# Mutating a minibinder against a DUF2384 protein

A tyrosine, with a broad ring for packing and a hydroxyl for hydrogen bonding, marks the mostly helical binding site on the target, a DUF2384 domain-containing protein from Persicirhabdus sediminis. All structures and outcomes here were predicted by a model, and none was tested experimentally.

Target sequence: MSSATLQQGLAFTLVENIKQKLACTDQEMASALGISLSTYARLKRTPNSSISQISSEKIYRILSAINTAYQTFDSEEDAELWLKYPSAELAGIPAHILLHEPGTTKVIQELRKIQQGVFA

Starting minibinder, 85 residues: MRERERRLEEAARIAEERLEEIRRRYREYPGDDREFLRELAEEALDLYRFISEILPSIDEEDPFYEEFRRLLNKIMAILIRLLFA

Here is the predicted structure of the unmutated complex.
Amino acid sequence: MSSATLQQGLAFTLVENIKQKLACTDQEMASALGISLSTYARLKRTPNSSISQISSEKIYRILSAINTAYQTFDSEEDAELWLKYPSAELAGIPAHILLHEPGTTKVIQELRKIQQGVFA
Amino acid sequence: MRERERRLEEAARIAEERLEEIRRRYREYPGDDREFLRELAEEALDLYRFISEILPSIDEEDPFYEEFRRLLNKIMAILIRLLFA
């Protein structure tokens, strides 16, 4: 049961796509997944590797924030610029802040304010 | 007990139908409509949430636990394809 479940986890190549989209390092992505950098490196070099269910749920949260950014701006290009450029309101780069809670929630909340046109 | 199993069976059936509809719409997607993909991604996110809120109430030894975990993995796979297609 558990072995088959682990093999059905998220394909690692998809994780690499997220890393490249967010322009973060292997170390930052490994930390976001709750795994060591050495584990990340092993998964990266192993054909057909996948991540655990717990790591997959962390990715779900990250994807929710990215989708919210795509829904907020007129284009994906604008959303990605916002994610990668320092934000005074968040005191950092949203693409880095969204990798961990409570930063993920803060990024989503800031995007919702932008959607509603609420400016302090 | 039997009422609980009927509820889980129905939730699994609904989730499978929703996932297959998302997959079908993605297979039929002709390209060049990024907003269509984002709507599908939002539906996939909602479906993930629907199942993930049920899963903690299911014993790990229950066959439905394995079934719902498999569904979560499938939903995540299509979600990533939708967002980064």

That tyrosine, the target's Y60, met L45 and Y48 from the binder's second helix and M76 from its third. Beside it lay a hydrophobic patch formed by the target's L10, L14, I18, I59 and L63. Each mutant was made from the running best and compared with it, beginning with the starting design. Mutations always refer to the binder.

## 1. I80E

The binder's I80, on the third helix, lay against the target's L10, L14, I18 and L63. With glutamate there, predicted affinity rose sharply, and this mutant became the running best.

E80 packed against the target's T13 and L14 and hydrogen-bonded to T13, N17 and the L14 backbone. In this pose, reaching the polar rim of the patch may have repaid the lost hydrophobic contact.

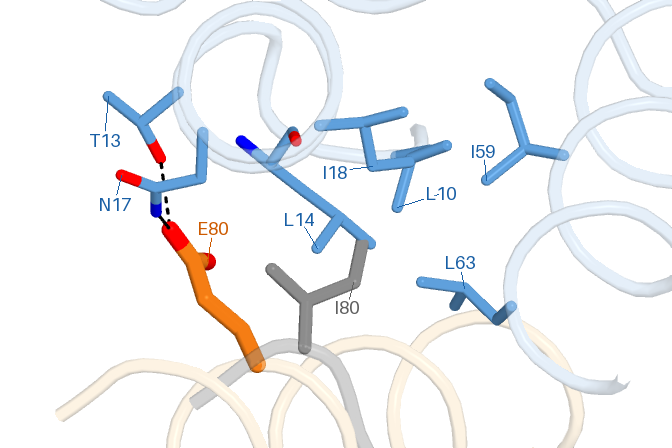
I80E near the target's T13, L14 and N17, with the old side chain gray, the new one orange and target residues blue. In every panel, a dashed line is a polar contact in that particular model; some don't hold up in repeat predictions, and the text doesn't count them.

## 2. M76T

M76 reached the target's L10, I59, Y60 and L63. Replacing it with threonine was predicted to impair binding severely.

T76 touched only the target's L10 and L14, and the binder shifted, bringing its E53 near the like-charged target E57. Lost packing and charge repulsion probably both hurt in this background.

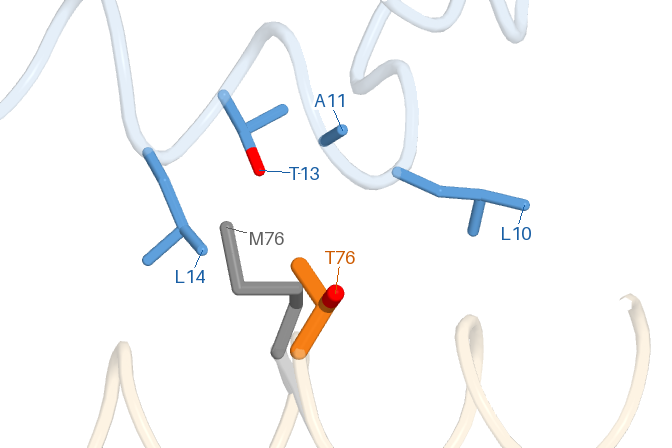
M76T near the target's L10 and L14, with the old binder laid onto the new pose.

## 3. R34H, R38S, N73Y and F84T

The binder's R34 and R38 formed salt bridges with the target's E76. N73 hydrogen-bonded to the backbone of target Q7, and F84 nestled among target L14, N17, I18, K21 and L63. The mutant was far less likely to bind, by the model.

No reliable placement emerged. Losing the arginines' charge or the large ring could each have been costly, but their effects could not be separated.

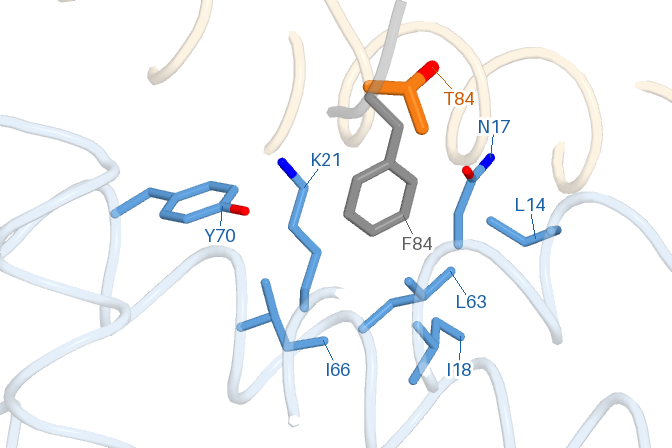
F84T, laid onto the earlier pose, near the target's L14, I18, K21 and L63.

## 4. Y48N and M76L

The binder's Y48 hydrogen-bonded to target Q53 and shared target Y60 with M76. Computed binding went down steeply when both were replaced.

N48 still touched Y60 but lost the hydrogen bond, while L76 met the target's L10, A11, L14 and Y60. The binder's L45 and R49 lost contact with Y60, suggesting looser packing around that ring.

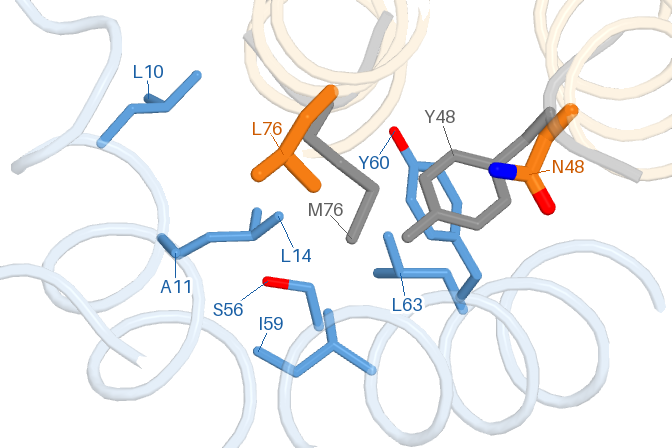
Y48N and M76L near the target's L10, L14 and Y60.

## 5. E53R

E53, on the binder's second helix, had no lasting contact with the target. Reversing its charge left predicted affinity about the same, and the mutation was not kept.

R53 found no partner either, which probably explains the indifference.

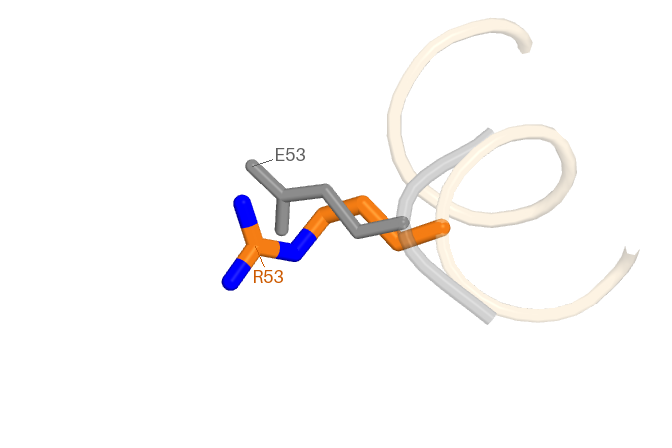
E53R, with no target residue close enough to be drawn.

## 6. E42D, E53R, P56G and M76T

The binder's E42 hydrogen-bonded to target N67 and formed a salt bridge with target R112. E53 and P56 made no steady contact, and M76 lay in the hydrophobic patch. This combination was predicted to bind better and became the running best.

The pose shifted. D42 hydrogen-bonded to the target's N67 and Q71, R49 and R53 both paired with target E57, and T76 touched target L10 and L14. G56 remained out of contact.

M76T alone had brought a glutamate near E57, and arginine may have turned that repulsion into attraction. No single mutation could be credited, but one predicted to harm binding alone had proved acceptable in company.

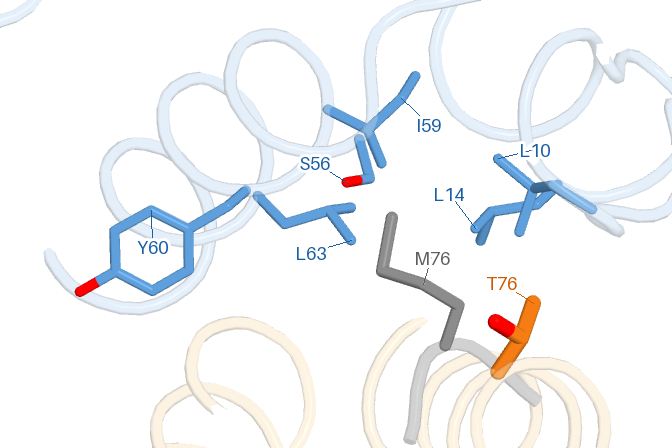
M76T near the target's L10, L14, Y60 and L63.

## 7. L45Y, L55R, E60L and Y65F

Of these binder residues, only L45 steadily touched the target, at Y60 and L63. Predicted affinity fell a long way.

The model could not place the mutant with confidence. Tyrosine may have been too bulky for the leucine's space, although the other mutations could have disturbed the binder's fold.

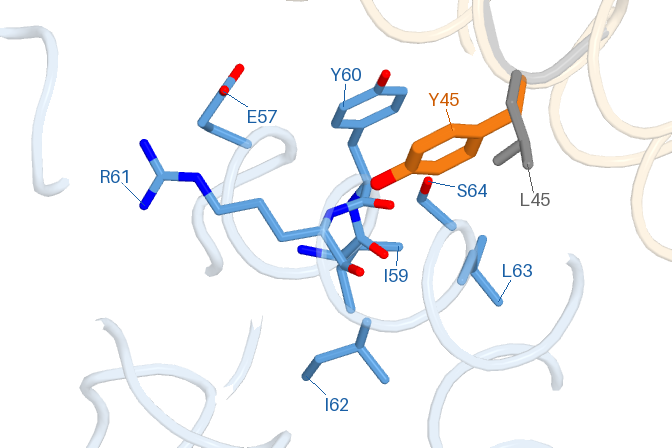
L45Y, laid onto the earlier pose, near the target's Y60, L63 and S64.

## 8. L45V and L72V

The binder's L45 sat against target Y60 and L63, while L72 just grazed target G9. With valine at both positions, the design was predicted to bind much worse.

V45 kept its partners and V72 had none. The binder's Y48 lost contact with target S56, and E80 lost its packing against target L14. Valine is shorter than leucine and less suited to helices, so it may have loosened the fit.

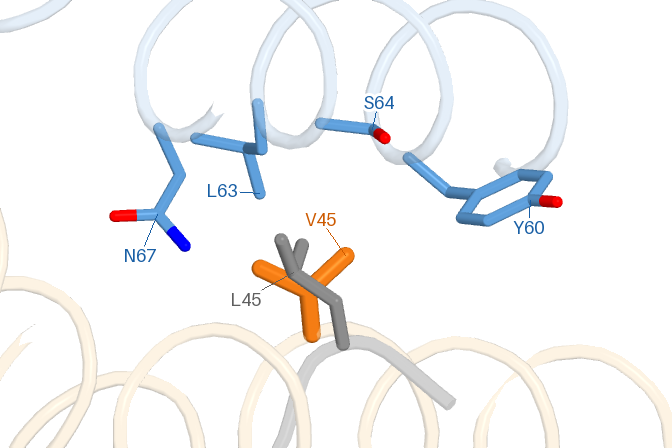
L45V near the target's Y60 and L63.

## 9. R49K

The binder's R49 formed a salt bridge with target E57 and leaned on target Y60. Lysine in its place lowered computed binding.

K49 kept the packing but lost the salt bridge. Positive charge alone was apparently insufficient, perhaps because arginine's longer reach and forked tip suited the carboxylate better.

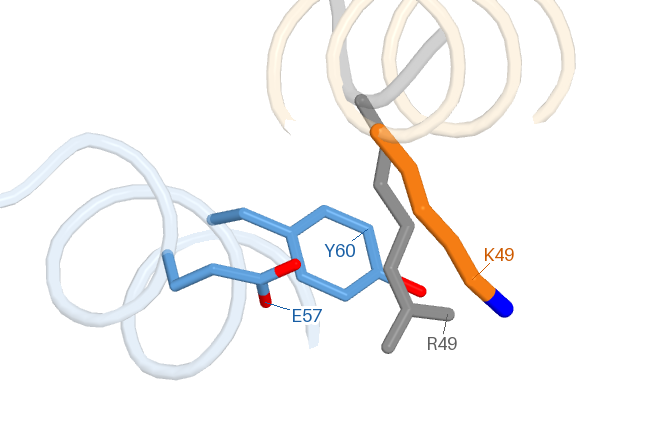
R49K beside the target's E57 and Y60.

## 10. R49N, G56Q, E60Y and Y65S

R49, with its salt bridge to target E57, was the only one of these binder residues in steady contact. The mutant was less likely to bind, by the model.

N49 touched target Y60 without bridging to E57. The new Q56 brushed the target's S56 and E57, and binder positions 60 and 65 stayed clear. As with lysine, the missing salt bridge was a plausible cause.

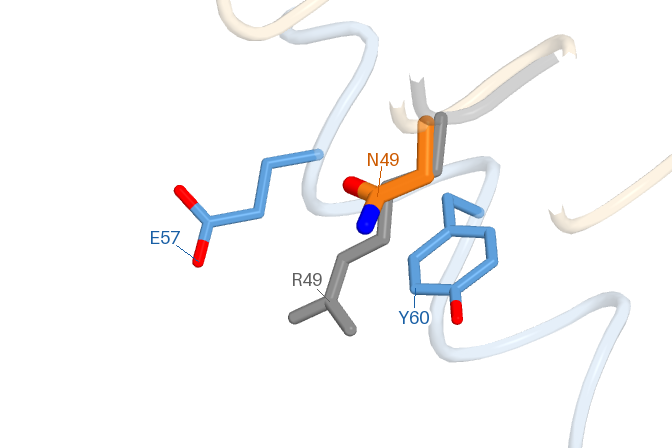
R49N beside the target's E57 and Y60.

## 11. D42L

The binder's D42 hydrogen-bonded to the target's N67 and Q71. Leucine there was predicted to impair binding greatly.

No dependable pose remained. Leucine's side chain cannot hydrogen-bond to those amides, so this lone mutation suggested that position 42 needed a polar partner for them.

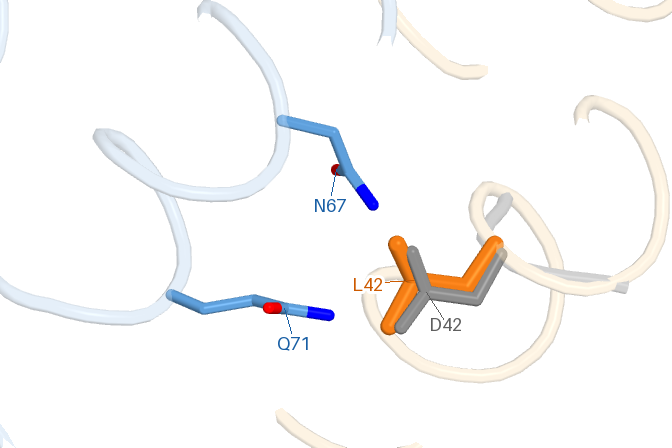
D42L, laid onto the earlier pose, facing the target's N67 and Q71.

## 12. R34E, Y48N, R53W and Y65Q

The binder's R34 hydrogen-bonded to the target backbone at Y70, F73 and D74. Y48 covered target S56, I59 and Y60, R53 paired with target E57, and Y65 had no steady partner. Computed binding dropped heavily.

E34 scarcely reached Y70, and W53 and Q65 made no lasting contact. N48 hydrogen-bonded to Y60 but covered less surface. Glutamate cannot donate hydrogen bonds to backbone carbonyls as arginine can, which may have compounded the lost aromatic packing.

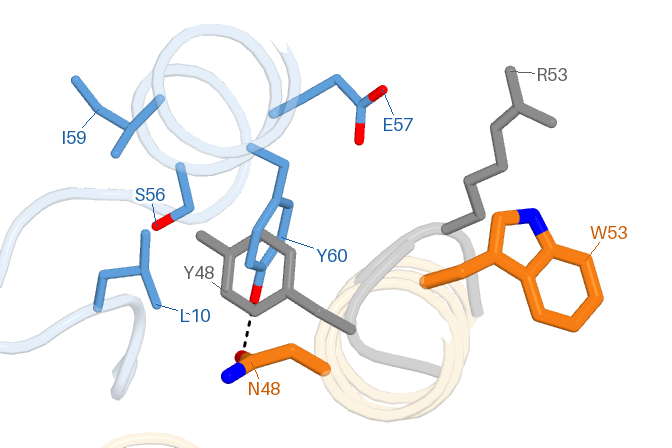
Y48N and R53W near the target's S56, E57, I59 and Y60.

## 13. E80K

The binder's E80 packed against target T13 and L14 and hydrogen-bonded to N17 and the L14 backbone. As a lysine mutant, the design was far less likely to bind, by the model.

Its placement became uncertain. Lysine cannot accept hydrogen bonds as glutamate did, and its positive tip may have been poorly accommodated beside the hydrophobic patch.

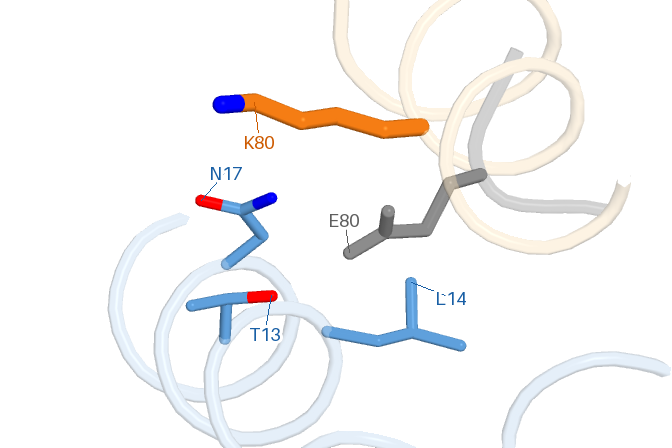
E80K near the target's T13, L14 and N17.

## 14. Y48A and F84P

The binder's Y48 rested on target S56, I59 and Y60, and F84 on target L14, N17, I18, K21 and L63. Removing both rings sent predicted affinity far down.

The model settled on no convincing pose. Either loss of packing could have been responsible, and proline may also have distorted the end of the third helix.

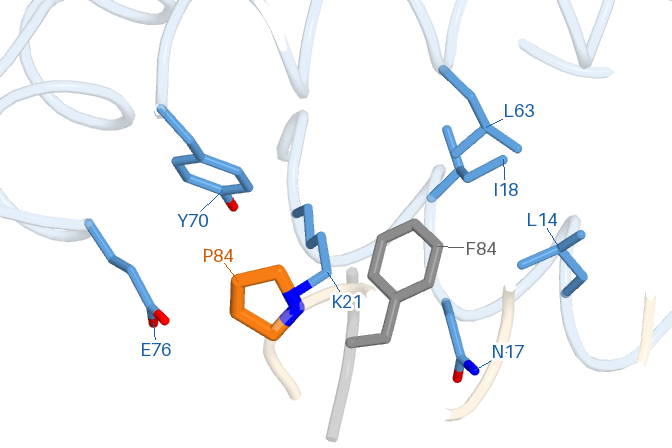
F84P near the target's L14, I18, K21 and L63.

## 15. R53H

The binder's R53 formed a salt bridge with target E57. Histidine left computed binding essentially unchanged, and the running best kept its arginine.

H53 had no steady contact. This bridge therefore seemed dispensable, unlike the one from R49, and the earlier gain may have owed more to removing E53 than to adding a positive charge.

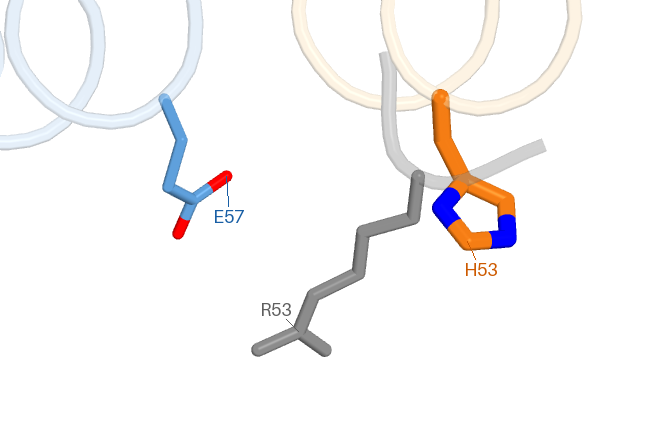
R53H near the target's E57.

## 16. L45S and T76V

The binder's L45 contacted target Y60 and L63, and T76 contacted target L10 and L14. The double mutant was predicted to bind far worse.

It could not be positioned reliably. Valine is close to threonine in size, so putting a small polar serine against a hydrophobic surface was the likelier cause, though neither mutation was tested alone.

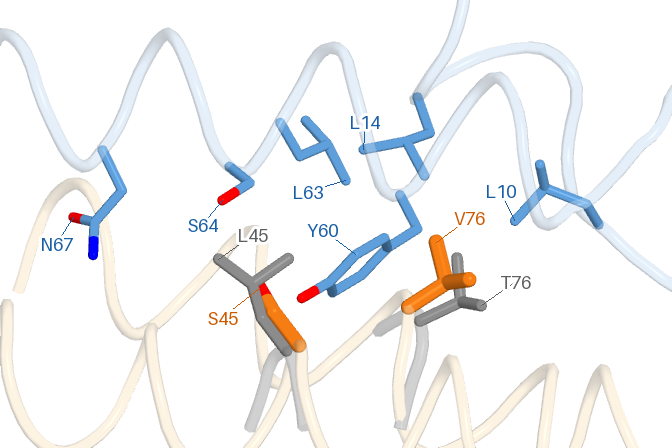
L45S and T76V, laid onto the earlier pose, near the target's L10, L14, Y60 and L63.

## 17. K74E and E80I

The binder's K74 had no steady target contact, while E80 packed and hydrogen-bonded around target T13, L14 and N17. Predicted affinity rose, making this mutant the running best.

I80 kept the packing against T13 and L14 without the hydrogen bonds, and E74 made no lasting contact. The contacts did not explain the gain. Isoleucine, the starting residue, may have suited the shifted pose, or K74E may have acted indirectly.

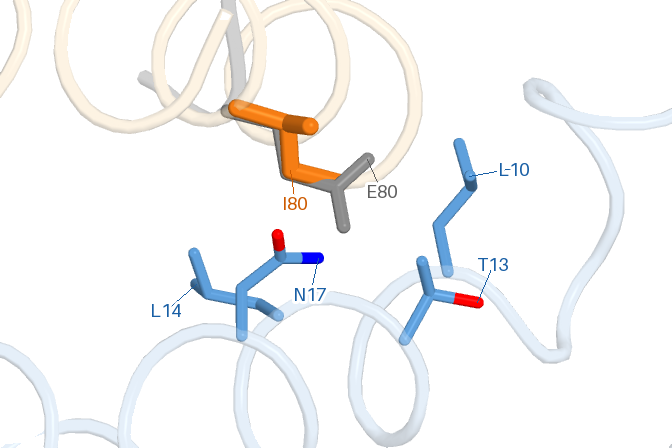
E80I near the target's L10, T13, L14 and N17.

## What the target wants

Mutant 17 was the best design overall, with a confidently modelled interface and much better predicted binding than the start. It carried E42D, E53R, P56G, K74E and M76T.

Final sequence: MRERERRLEEAARIAEERLEEIRRRYREYPGDDREFLRELADEALDLYRFISRILGSIDEEDPFYEEFRRLLNEITAILIRLLFA

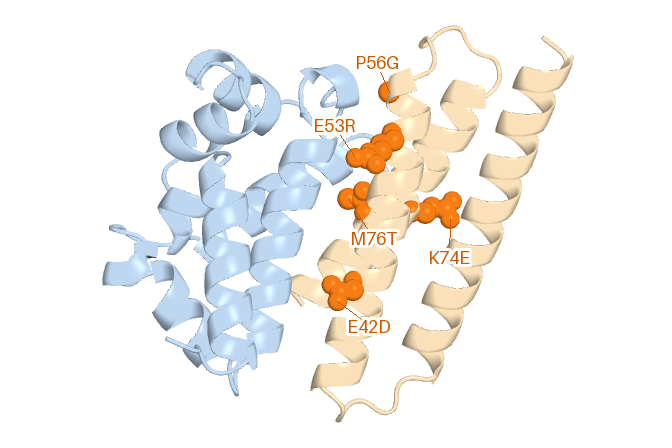
The final complex, with the target pale blue, the binder pale orange and side chains that differ from the start as orange spheres.

The predictions favored a hydrophobic center, with the binder's L45 and Y48 against target Y60, and L83 and F84 around target L63. Every mutant that replaced L45, Y48 or F84 had much weaker computed binding, though each also carried other mutations.

Around that center, they favored a hydrogen-bonding aspartate at binder position 42 for target N67 and Q71, and arginine at 49 for target E57. Single mutations supported both. Less directly, they favored keeping the binder's R34 for the target backbone near D74 and R38 for target E76.

Binder positions 76 and 80, facing target L14, depended on context: threonine at 76 was favored only alongside other changes, and both glutamate and isoleucine at 80 appeared in predicted gains. Position 53 was tolerant. The clearest things to avoid, by the model, were leucine at 42, lysine at 49 or 80, and stripping large hydrophobic side chains from the center.